# Reshaping a nanobody interface against a TIGR02444 family protein

The starting design was a 114-residue nanobody (VHH) set against a largely helical surface of its target, a TIGR02444 family protein from Pseudomonadota. All structures and binding effects described here were computed, not measured.

Target sequence: MRLAVFAAGTMLALVAQAQSAPSRYEFDRPQLLAQQLLWGVVHGVRLLGMACHRRGDQAAALAYVAWLDQQWPRIRAAERELSRHYFDREQVPMEAIDAALKLRPALERPDSELGEACATLPAALATPRYDLERYYQEKLKQ

Starting nanobody sequence: QVQLVESGGGLVQVGGSLRLSCVVSGSINRGQIMGWYRQAPGKRREMVADIMDNEFANYAGSVKGRFTISRDNAKKTSYLQMNNVKPEDTGVYYCRLATGSDYWGQGTQVTVSS

In silico complex, binder last:
């Protein structure tokens, strides 16, 4: 049985693209909210990394897979908790969690915007925003 | 410890077909790129094809439409199907796995003869 948690009276499931959009969630479940927000960041990075690979940007694609490997422990912890929360399972496909959070399934950008986004992706992933353990702890405090 | 073992190389006639395999041993994380590279004598190693998560294959222009990369995640195996081979496809073919670290096989020889 899946349990949905809402904050601030009524909070709809997050509908987000690329990690930057703010949203409203249940305030009385801070550990759950932090992992929902973190998953949005992971989702946005994954969509961009895959798009950069498709366009042949090797530096961006390699940065993405290296980041995912480095961040895997935090991602795995969020995956487990969100799988339990939405599906009463220890693990589900990442796409199922994306759907439960109502995250957009595809990155929709013109190619002119992807060139710059891919060029900056390696540097962006090295910033504190994309250190996911740090991000999680910061969101727990808000 | 991750190791890559290529197989399936050998002699093939011009216009013929050959299938290369690369088996990955060891633990691997999510978000990985598996690829095939080749090196002819006196030339730099060049990308032939790569694939991310079974969904996003890229090809060198010289092989597009003739070669197909695929992967079987359950078997931890990458395949390169080489069709309509040409003399310029002759070389040593290397399997690559990129996952945060960069892993290469020892290579398998492909020789295209007329």
């Amino acid at each position: 049985m899946r349990l949905a948690v809402f904050a601030a009276g009524t909070m709809l499931a997050l509908v987000a693209q690329a990690q930057s959009a703010p949203s409203r969630y249940e305030f009385d479940r801070p550990q759950l909210l932090a992992q929902q927000l973190l998953w949005g960041v992971v989702h946005g990075v994954r969509l961009l990394g895959m798009a950069c690979h498709r366009r042949g940007d090797q530096a961006a694609a390699l940065a993405y897979v290296a980041w995912l490997d480095q961040q895997w422990p935090r991602i795995r912890a969020a995956e487990r908790e969100l799988s339990r929360h939405y599906f009463d399972r220890e693990q589900v496909p990442m796409e199922a969690i994306d759907a439960a959070l109502k995250l957009r399934p595809a990155l929709e950008r013109p190619d002119s915007e992807l060139g710059e986004a891919c060029a900056t992706l390696p540097a962006a992933l090295a910033t504190p925003r994309y250190d996911l353990e740090r991000y999680y702890q910061e969101k727990l405090k808000q | 410890q991750v190791q890559l073992v290529e197989s399936g190389g050998g002699l093939v006639q011009v216009g013929g077909s050959l299938r290369l395999s690369c088996v990955v041993s060891g633990s691997i994380n999510r978000g990985q790129i598996m690829g095939w590279y080749r090196q002819a004598p006196g030339k730099r190693r060049e990308m032939v094809a790569d694939i991310m998560d079974n969904e996003f294959a890229n090809y060198a222009g010289s092989v597009k439409g003739r070669f197909t990369i695929s992967r079987d995640n359950a078997k931890k195996t990458s395949y390169l199907q080489m069709n309509n081979v040409k003399p310029e496809d002759t070389g040593v073919y290397y399997c690559r796995l990129a996952t945060g670290s960069d892993y290469w096989g020892q290579g398998t020889q492909v020789t295209v003869s007329s």

Residues are numbered sequentially along each chain, without an antibody numbering scheme. In the binder's first recognition loop, CDR1, Asn29 hydrogen-bonded to target Asp69, Arg30 lay against target Trp72, and Ile33 rested on target Ala61 and Val65. In CDR2, Asp50 and Asn58 hydrogen-bonded to target His53, Phe56 leaned on target Arg54, and Met52 sat among target Met50, His53, Ala61 and Tyr64. CDR3 made only glancing contact.

Each design below changed the template, meaning the best binder so far, and was compared with it.

## Design 1: N29F+Q32M+T99Y

Following N29F+Q32M+T99Y, predicted binding to the target was sharply reduced. Phenylalanine could not reproduce the side-chain hydrogen bond from binder Asn29 to target Asp69. Binder Gln32 and Thr99 had only grazed the helix around target Val65, and a bulky tyrosine may have fitted poorly there. No reliable pose emerged to check either idea, and the starting design remained the template.

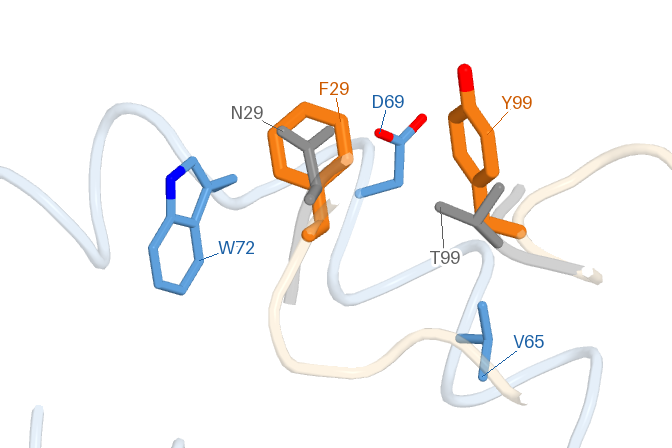
N29F and T99Y are shown near target Val65, Asp69 and Trp72, with old side chains in gray, new ones in orange and target residues in blue. Each close-up shows one of several predicted models, with close polar atoms joined by dashes; some don't hold up in repeat predictions, and the text doesn't count them.

## Design 2: N29S+R96N

The computed binding call for N29S+R96N was a large loss. Serine is polar but shorter than asparagine, so it may have fallen short of target Asp69. Binder Arg96 had only brushed target Leu62, although replacing it also removed a positive charge. The variant could not be placed with confidence, leaving the cause uncertain, and both changes were dropped.

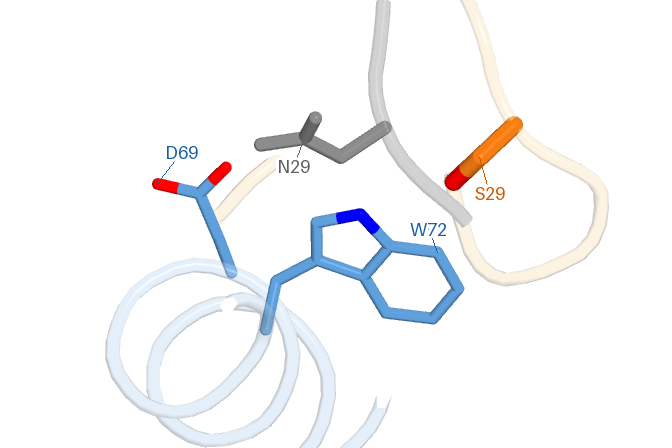
N29S is shown near target Asp69 and Trp72, with the variant laid onto the template's pose.

## Design 3: G31R+T99I+G100D

Applied to the template, G31R+T99I+G100D was predicted to disfavor binding strongly. All three original residues had lightly touched the helix bearing target Val65. Binder Gly100 also lay near target Asp69, so an aspartate there may have brought two negative charges together. Without a dependable pose this remained an inference, and the template was kept.

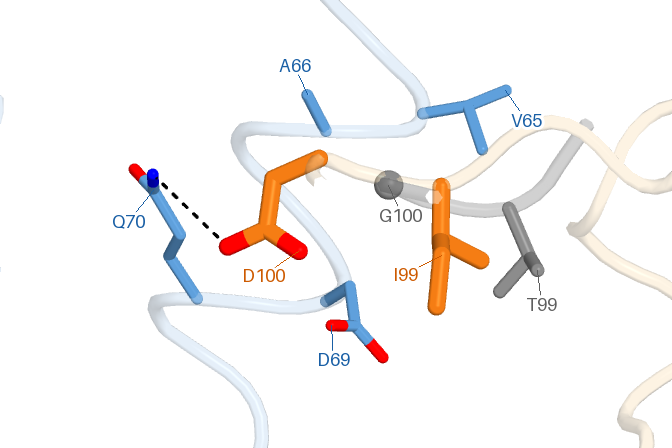
T99I and G100D are shown beside target Val65, Ala66, Asp69 and Gln70.

## Design 4: M52L+G100S

The M52L+G100S mutant was expected to bind more avidly than the template. Binder Leu52 kept methionine's contacts with target His53 and Tyr64, though not with Met50 and Ala61. Where glycine had hardly reached the target, binder Ser100 settled against target Ala66, Asp69 and Gln70, hydrogen-bonding to Asp69 through both backbone and side chain. Binder Thr99 also closed onto that aspartate.

A small hydroxyl donor suits a carboxylate, which plausibly explained the gain, although the changes were not tested separately. This design became the template.

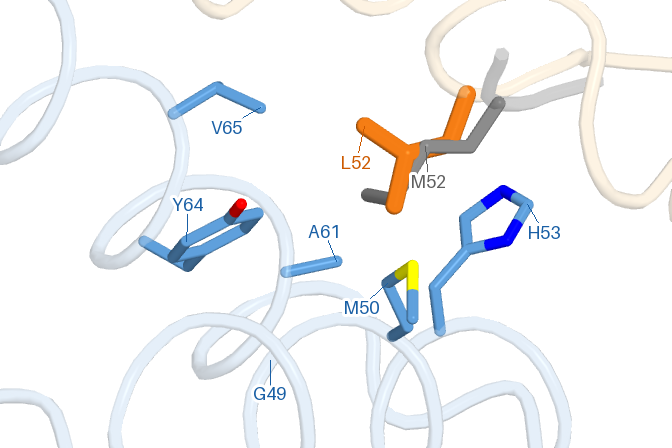
M52L is shown among target Gly49, Met50, His53, Ala61, Tyr64 and Val65.

## Design 5: E55V+T99N

For the binder carrying E55V+T99N, modelled association was disfavored relative to the template. Binder Val55 preserved contact with target Met50 and removed a negative charge near target Glu95, which would ordinarily help. However, binder Asn99 touched target Asp69 without the hydrogen bond that threonine had made. That loss may have outweighed the electrostatic relief, and neither change was kept.

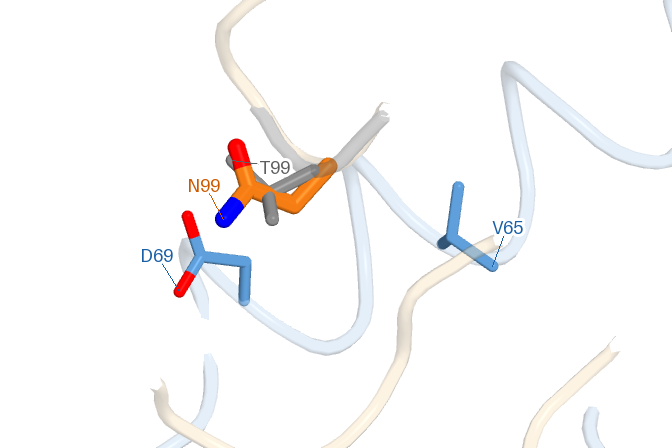
T99N is shown next to target Val65 and Asp69.

## Design 6: Q32F+I33L+N58R

Bearing Q32F+I33L+N58R, the binder was predicted to bind more strongly. Binder Asn58 had bonded only to target His53, whereas the longer arginine hydrogen-bonded to target His53 and Gln58 and lay against His53 and Gly56. Binder Leu33 stayed on target Val65 while exchanging Ala61 for His53. Binder Phe32, like the glutamine before it, merely skimmed target Val65.

Arginine's reach and multiple donor groups offered a likely explanation, but its share could not be isolated. All three changes were carried forward.

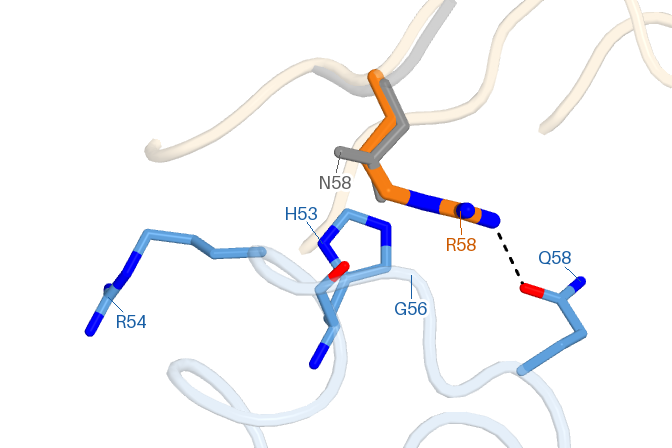
N58R is shown with target His53, Arg54, Gly56 and Gln58.

## Design 7: G31L+F56S+A57I

Following G31L+F56S+A57I, computed binding was enhanced. At binder position 56, an aromatic contact with target Arg54 gave way to a serine hydrogen bond with target His53. Binder Ile57 only just reached that histidine, and binder Leu31 made no persistent contact where glycine had made faint ones.

Meanwhile, the unchanged binder Phe32 came to rest on target Val65, Leu68 and Asp69. Replacing the flexible glycine beside it may have positioned the ring, an example of how a change could act through a neighbor. This design became the template.

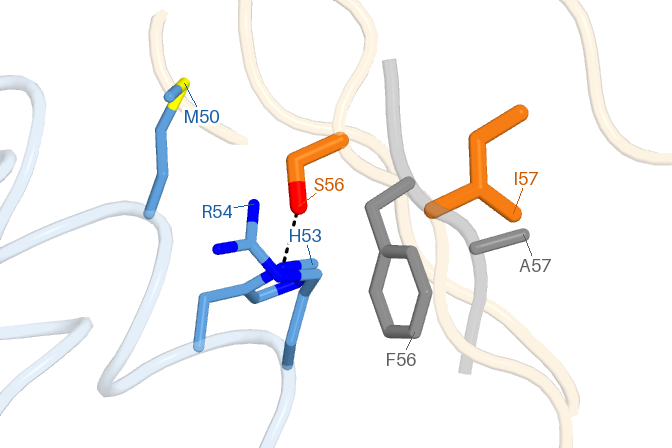
F56S and A57I are shown near target Met50, His53 and Arg54.

## Design 8: F32R+L33Y+D50T

The predicted call for F32R+L33Y+D50T was a large loss of binding. In the template, binder Phe32 spanned target Val65, Leu68, Asp69 and Trp72, but arginine retained only Leu68. Binder Thr50 kept a hydrogen bond to target His53 without aspartate's close packing, and binder Asn29 lost its hold on target Asp69 and Trp72.

Binder Tyr33 did add contacts with target His53, Gln58 and Leu62, and salt bridges joined binder Arg30 to target Asp69 and binder Glu55 to target Arg46. These apparently could not make up for the disturbed fit of CDR1, so the template stood.

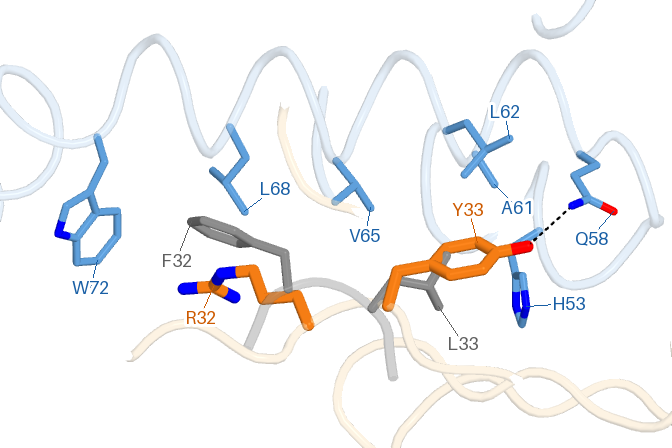
L33Y and F32R are shown with target His53, Gln58, Ala61, Leu62, Val65, Leu68 and Trp72.

## Design 9: F32I+S56Q+R96T

Applied to the template, F32I+S56Q+R96T heavily disfavored modelled binding. Binder Ile32 kept most of phenylalanine's partners but missed target Trp72, and binder Thr96 lost arginine's faint contacts with target Gln58 and Leu62. Binder Asn29 stopped hydrogen-bonding to target Asp69, and binder Asp50 no longer packed against target His53.

Binder Gln56 added hydrogen bonds to target Arg54 and the Met50 backbone, yet did not rescue the design, which was discarded. Hydrophobicity alone may be insufficient at binder position 32 without the breadth of a ring.

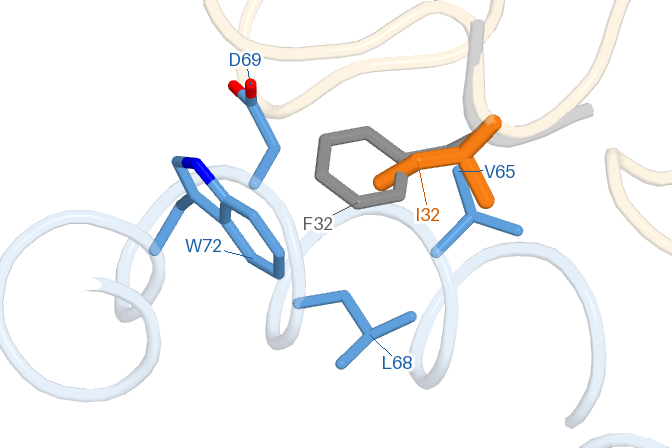
F32I is shown against target Val65, Leu68, Asp69 and Trp72.

## Design 10: N29L+A98M

The N29L+A98M mutant was expected to bind less avidly than the template. Binder Leu29 still lay on target Trp72 but lacked asparagine's hydrogen bonds to the side chain and backbone of target Asp69. Binder Met98 pressed more closely on target Leu62 than alanine had, while the bond from binder Tyr37 to target Gln58 disappeared. The added nonpolar contact seemed a poor trade for these polar ones, and the template was retained.

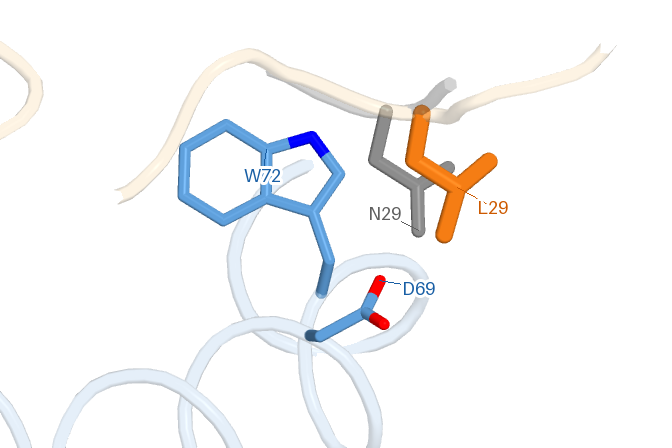
N29L is shown beside target Asp69 and Trp72.

## Design 11: R30Y+L52G+R58K

For the binder carrying R30Y+L52G+R58K, predicted association was strongly disfavored. Binder Tyr30 maintained contact with target Trp72, but Gly52 vacated the space leucine had filled among target Met50, His53 and Tyr64. Binder Lys58 kept arginine's charge and its contact with target Gly56, yet lost the hydrogen bonds to target His53 and Gln58.

Binder Asn29, Tyr37 and Asp50 also lost hydrogen bonds. A new salt bridge from binder Asp53 to target Arg46 apparently could not offset such widespread loosening, and the changes were dropped.

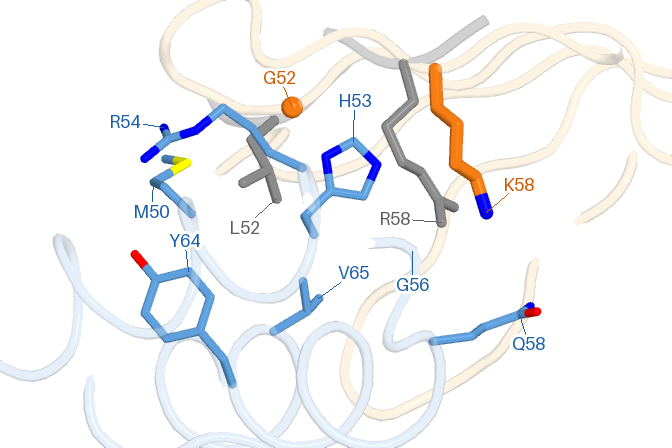
R58K and L52G are shown with target Met50, His53, Arg54, Gly56, Gln58, Tyr64 and Val65.

## Design 12: L52I+S56R+A98K

Bearing L52I+S56R+A98K, the binder was computed to bind much less strongly. Binder Ile52 kept leucine's partners and added target Val65, while binder Lys98 lay more firmly on target Leu62 and Val65 than alanine had. However, binder Arg56 gave up serine's bond to target His53 and put a positive charge near target Arg54. Repulsion there, perhaps with the cost of placing lysine on a nonpolar patch, may have dominated. The template was unchanged.

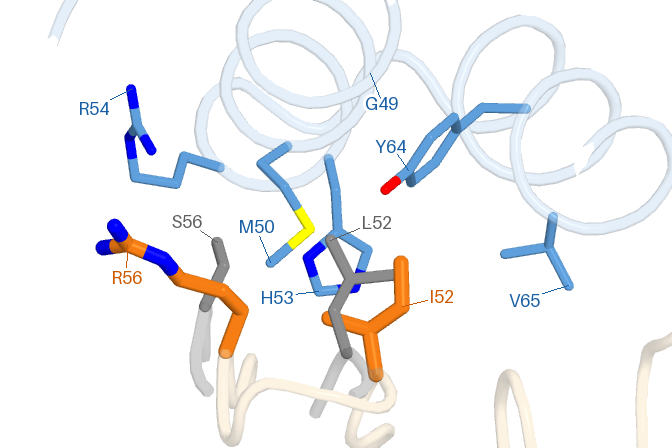
L52I and S56R are shown among target Gly49, Met50, His53, Arg54, Tyr64 and Val65.

## Design 13: R58L+S100H

Following R58L+S100H, predicted binding was greatly reduced. Leucine could not supply the hydrogen bonds from binder Arg58 to target His53 and Gln58, and histidine may have been too large for the place binder Ser100 held against target Asp69. No trustworthy pose was obtained, so the new contacts were unknown. Neither change was adopted.

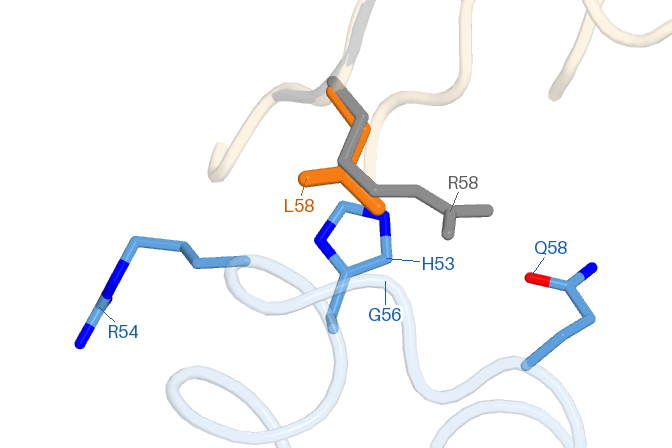
R58L is shown near target His53, Arg54, Gly56 and Gln58, with the variant superimposed on the template's pose.

## Design 14: L33N+S56P+T99P

The modelled binding call for L33N+S56P+T99P was a severe loss. A polar asparagine replaced the binder leucine that had covered target Val65. The prolines removed hydroxyl groups at positions that had bonded to target His53 and Asp69, and their rigid rings may also have distorted the loops. These explanations stayed tentative because the complex could not be modelled confidently, and the template was kept.

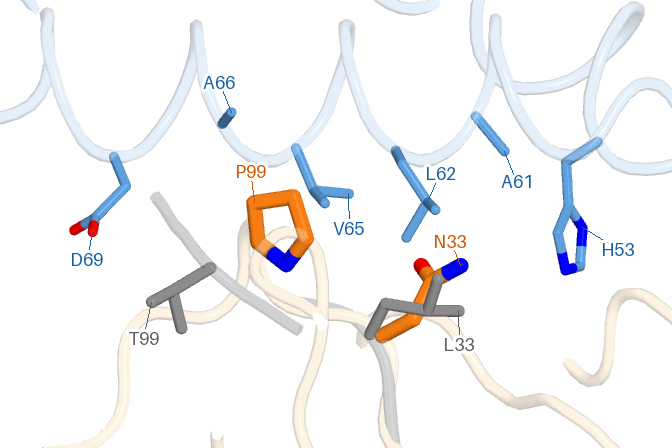
T99P and L33N are overlaid on the template's pose beside target His53, Ala61, Leu62, Val65, Ala66 and Asp69.

## Design 15: N54E+I57T+T99N

Applied to the template, N54E+I57T+T99N was predicted to be roughly binding-neutral. Binder Glu54 stayed on target Met50 and added a salt bridge to target Arg46 and a hydrogen bond to target Tyr64. Binder Thr57, like isoleucine, hardly touched target His53.

Against those gains, binder Asn99 again lacked threonine's bond to target Asp69, binder Tyr37 lost its bond to target Gln58, and binder Leu52 slipped off target Tyr64. The effects may have cancelled, and the template was not replaced.

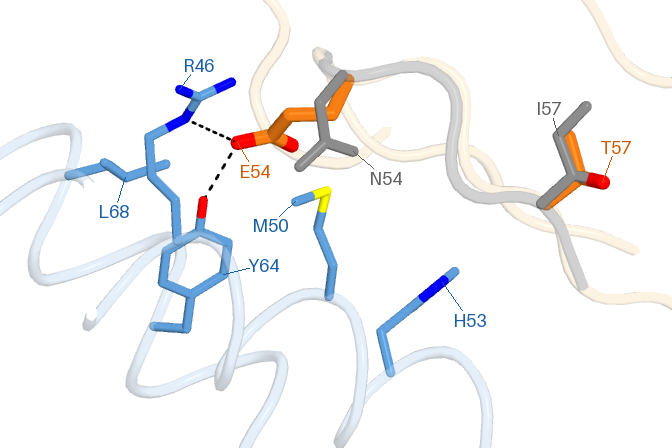
N54E and I57T are shown near target Arg46, Met50, His53, Tyr64 and Leu68.

## The final design

The best design overall was design 7, which had accumulated G31L+Q32F+I33L+M52L+F56S+A57I+N58R+G100S. It was predicted to bind far better than the starting design, and its interface was modelled with confidence.

Final nanobody sequence: QVQLVESGGGLVQVGGSLRLSCVVSGSINRLFLMGWYRQAPGKRREMVADILDNESIRYAGSVKGRFTISRDNAKKTSYLQMNNVKPEDTGVYYCRLATSSDYWGQGTQVTVSS

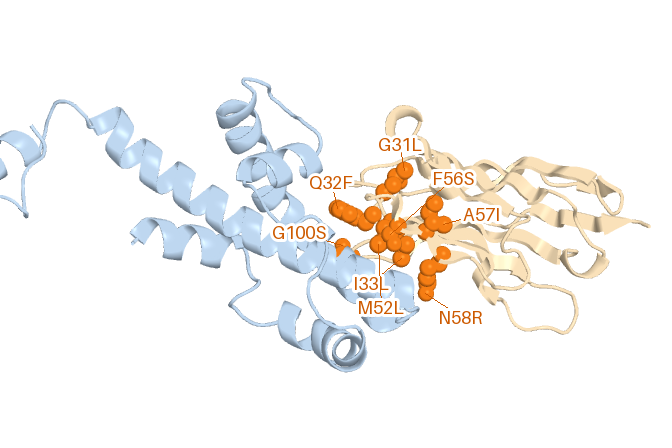
The whole final complex is shown with the target in pale blue, the binder in pale orange and the side chains that differ from the start as orange spheres.

## What this target wants from a binder

Because changes always came in groups, the preferences of individual positions are inferences. The predictions favored hydrogen bonds around two target sites. Target Asp69 was best served by compact polar side chains: binder Asn29, Thr99 and Ser100. Target His53 and Gln58 were held by binder Asp50, a small Ser56, a long Arg58 and the framework residue Tyr37.

Around these sites, the predictions favored well-fitted nonpolar packing. Binder Phe32 spread an aromatic ring across target Val65, Leu68 and Trp72, binder Leu33 covered target Val65, and binder Leu52 filled the space by target Met50, His53 and Tyr64. Binder Arg30 and Asn54 added contacts with target Trp72 and Met50, respectively.

The predictions argued against replacing binder Asn29, Phe32 or Arg58, emptying position 52, putting proline at hydrogen-bonding positions, or placing like charges beside target Asp69 or Arg54. New salt bridges did not improve predicted binding when they came at the expense of the established hydrogen bonds and packing.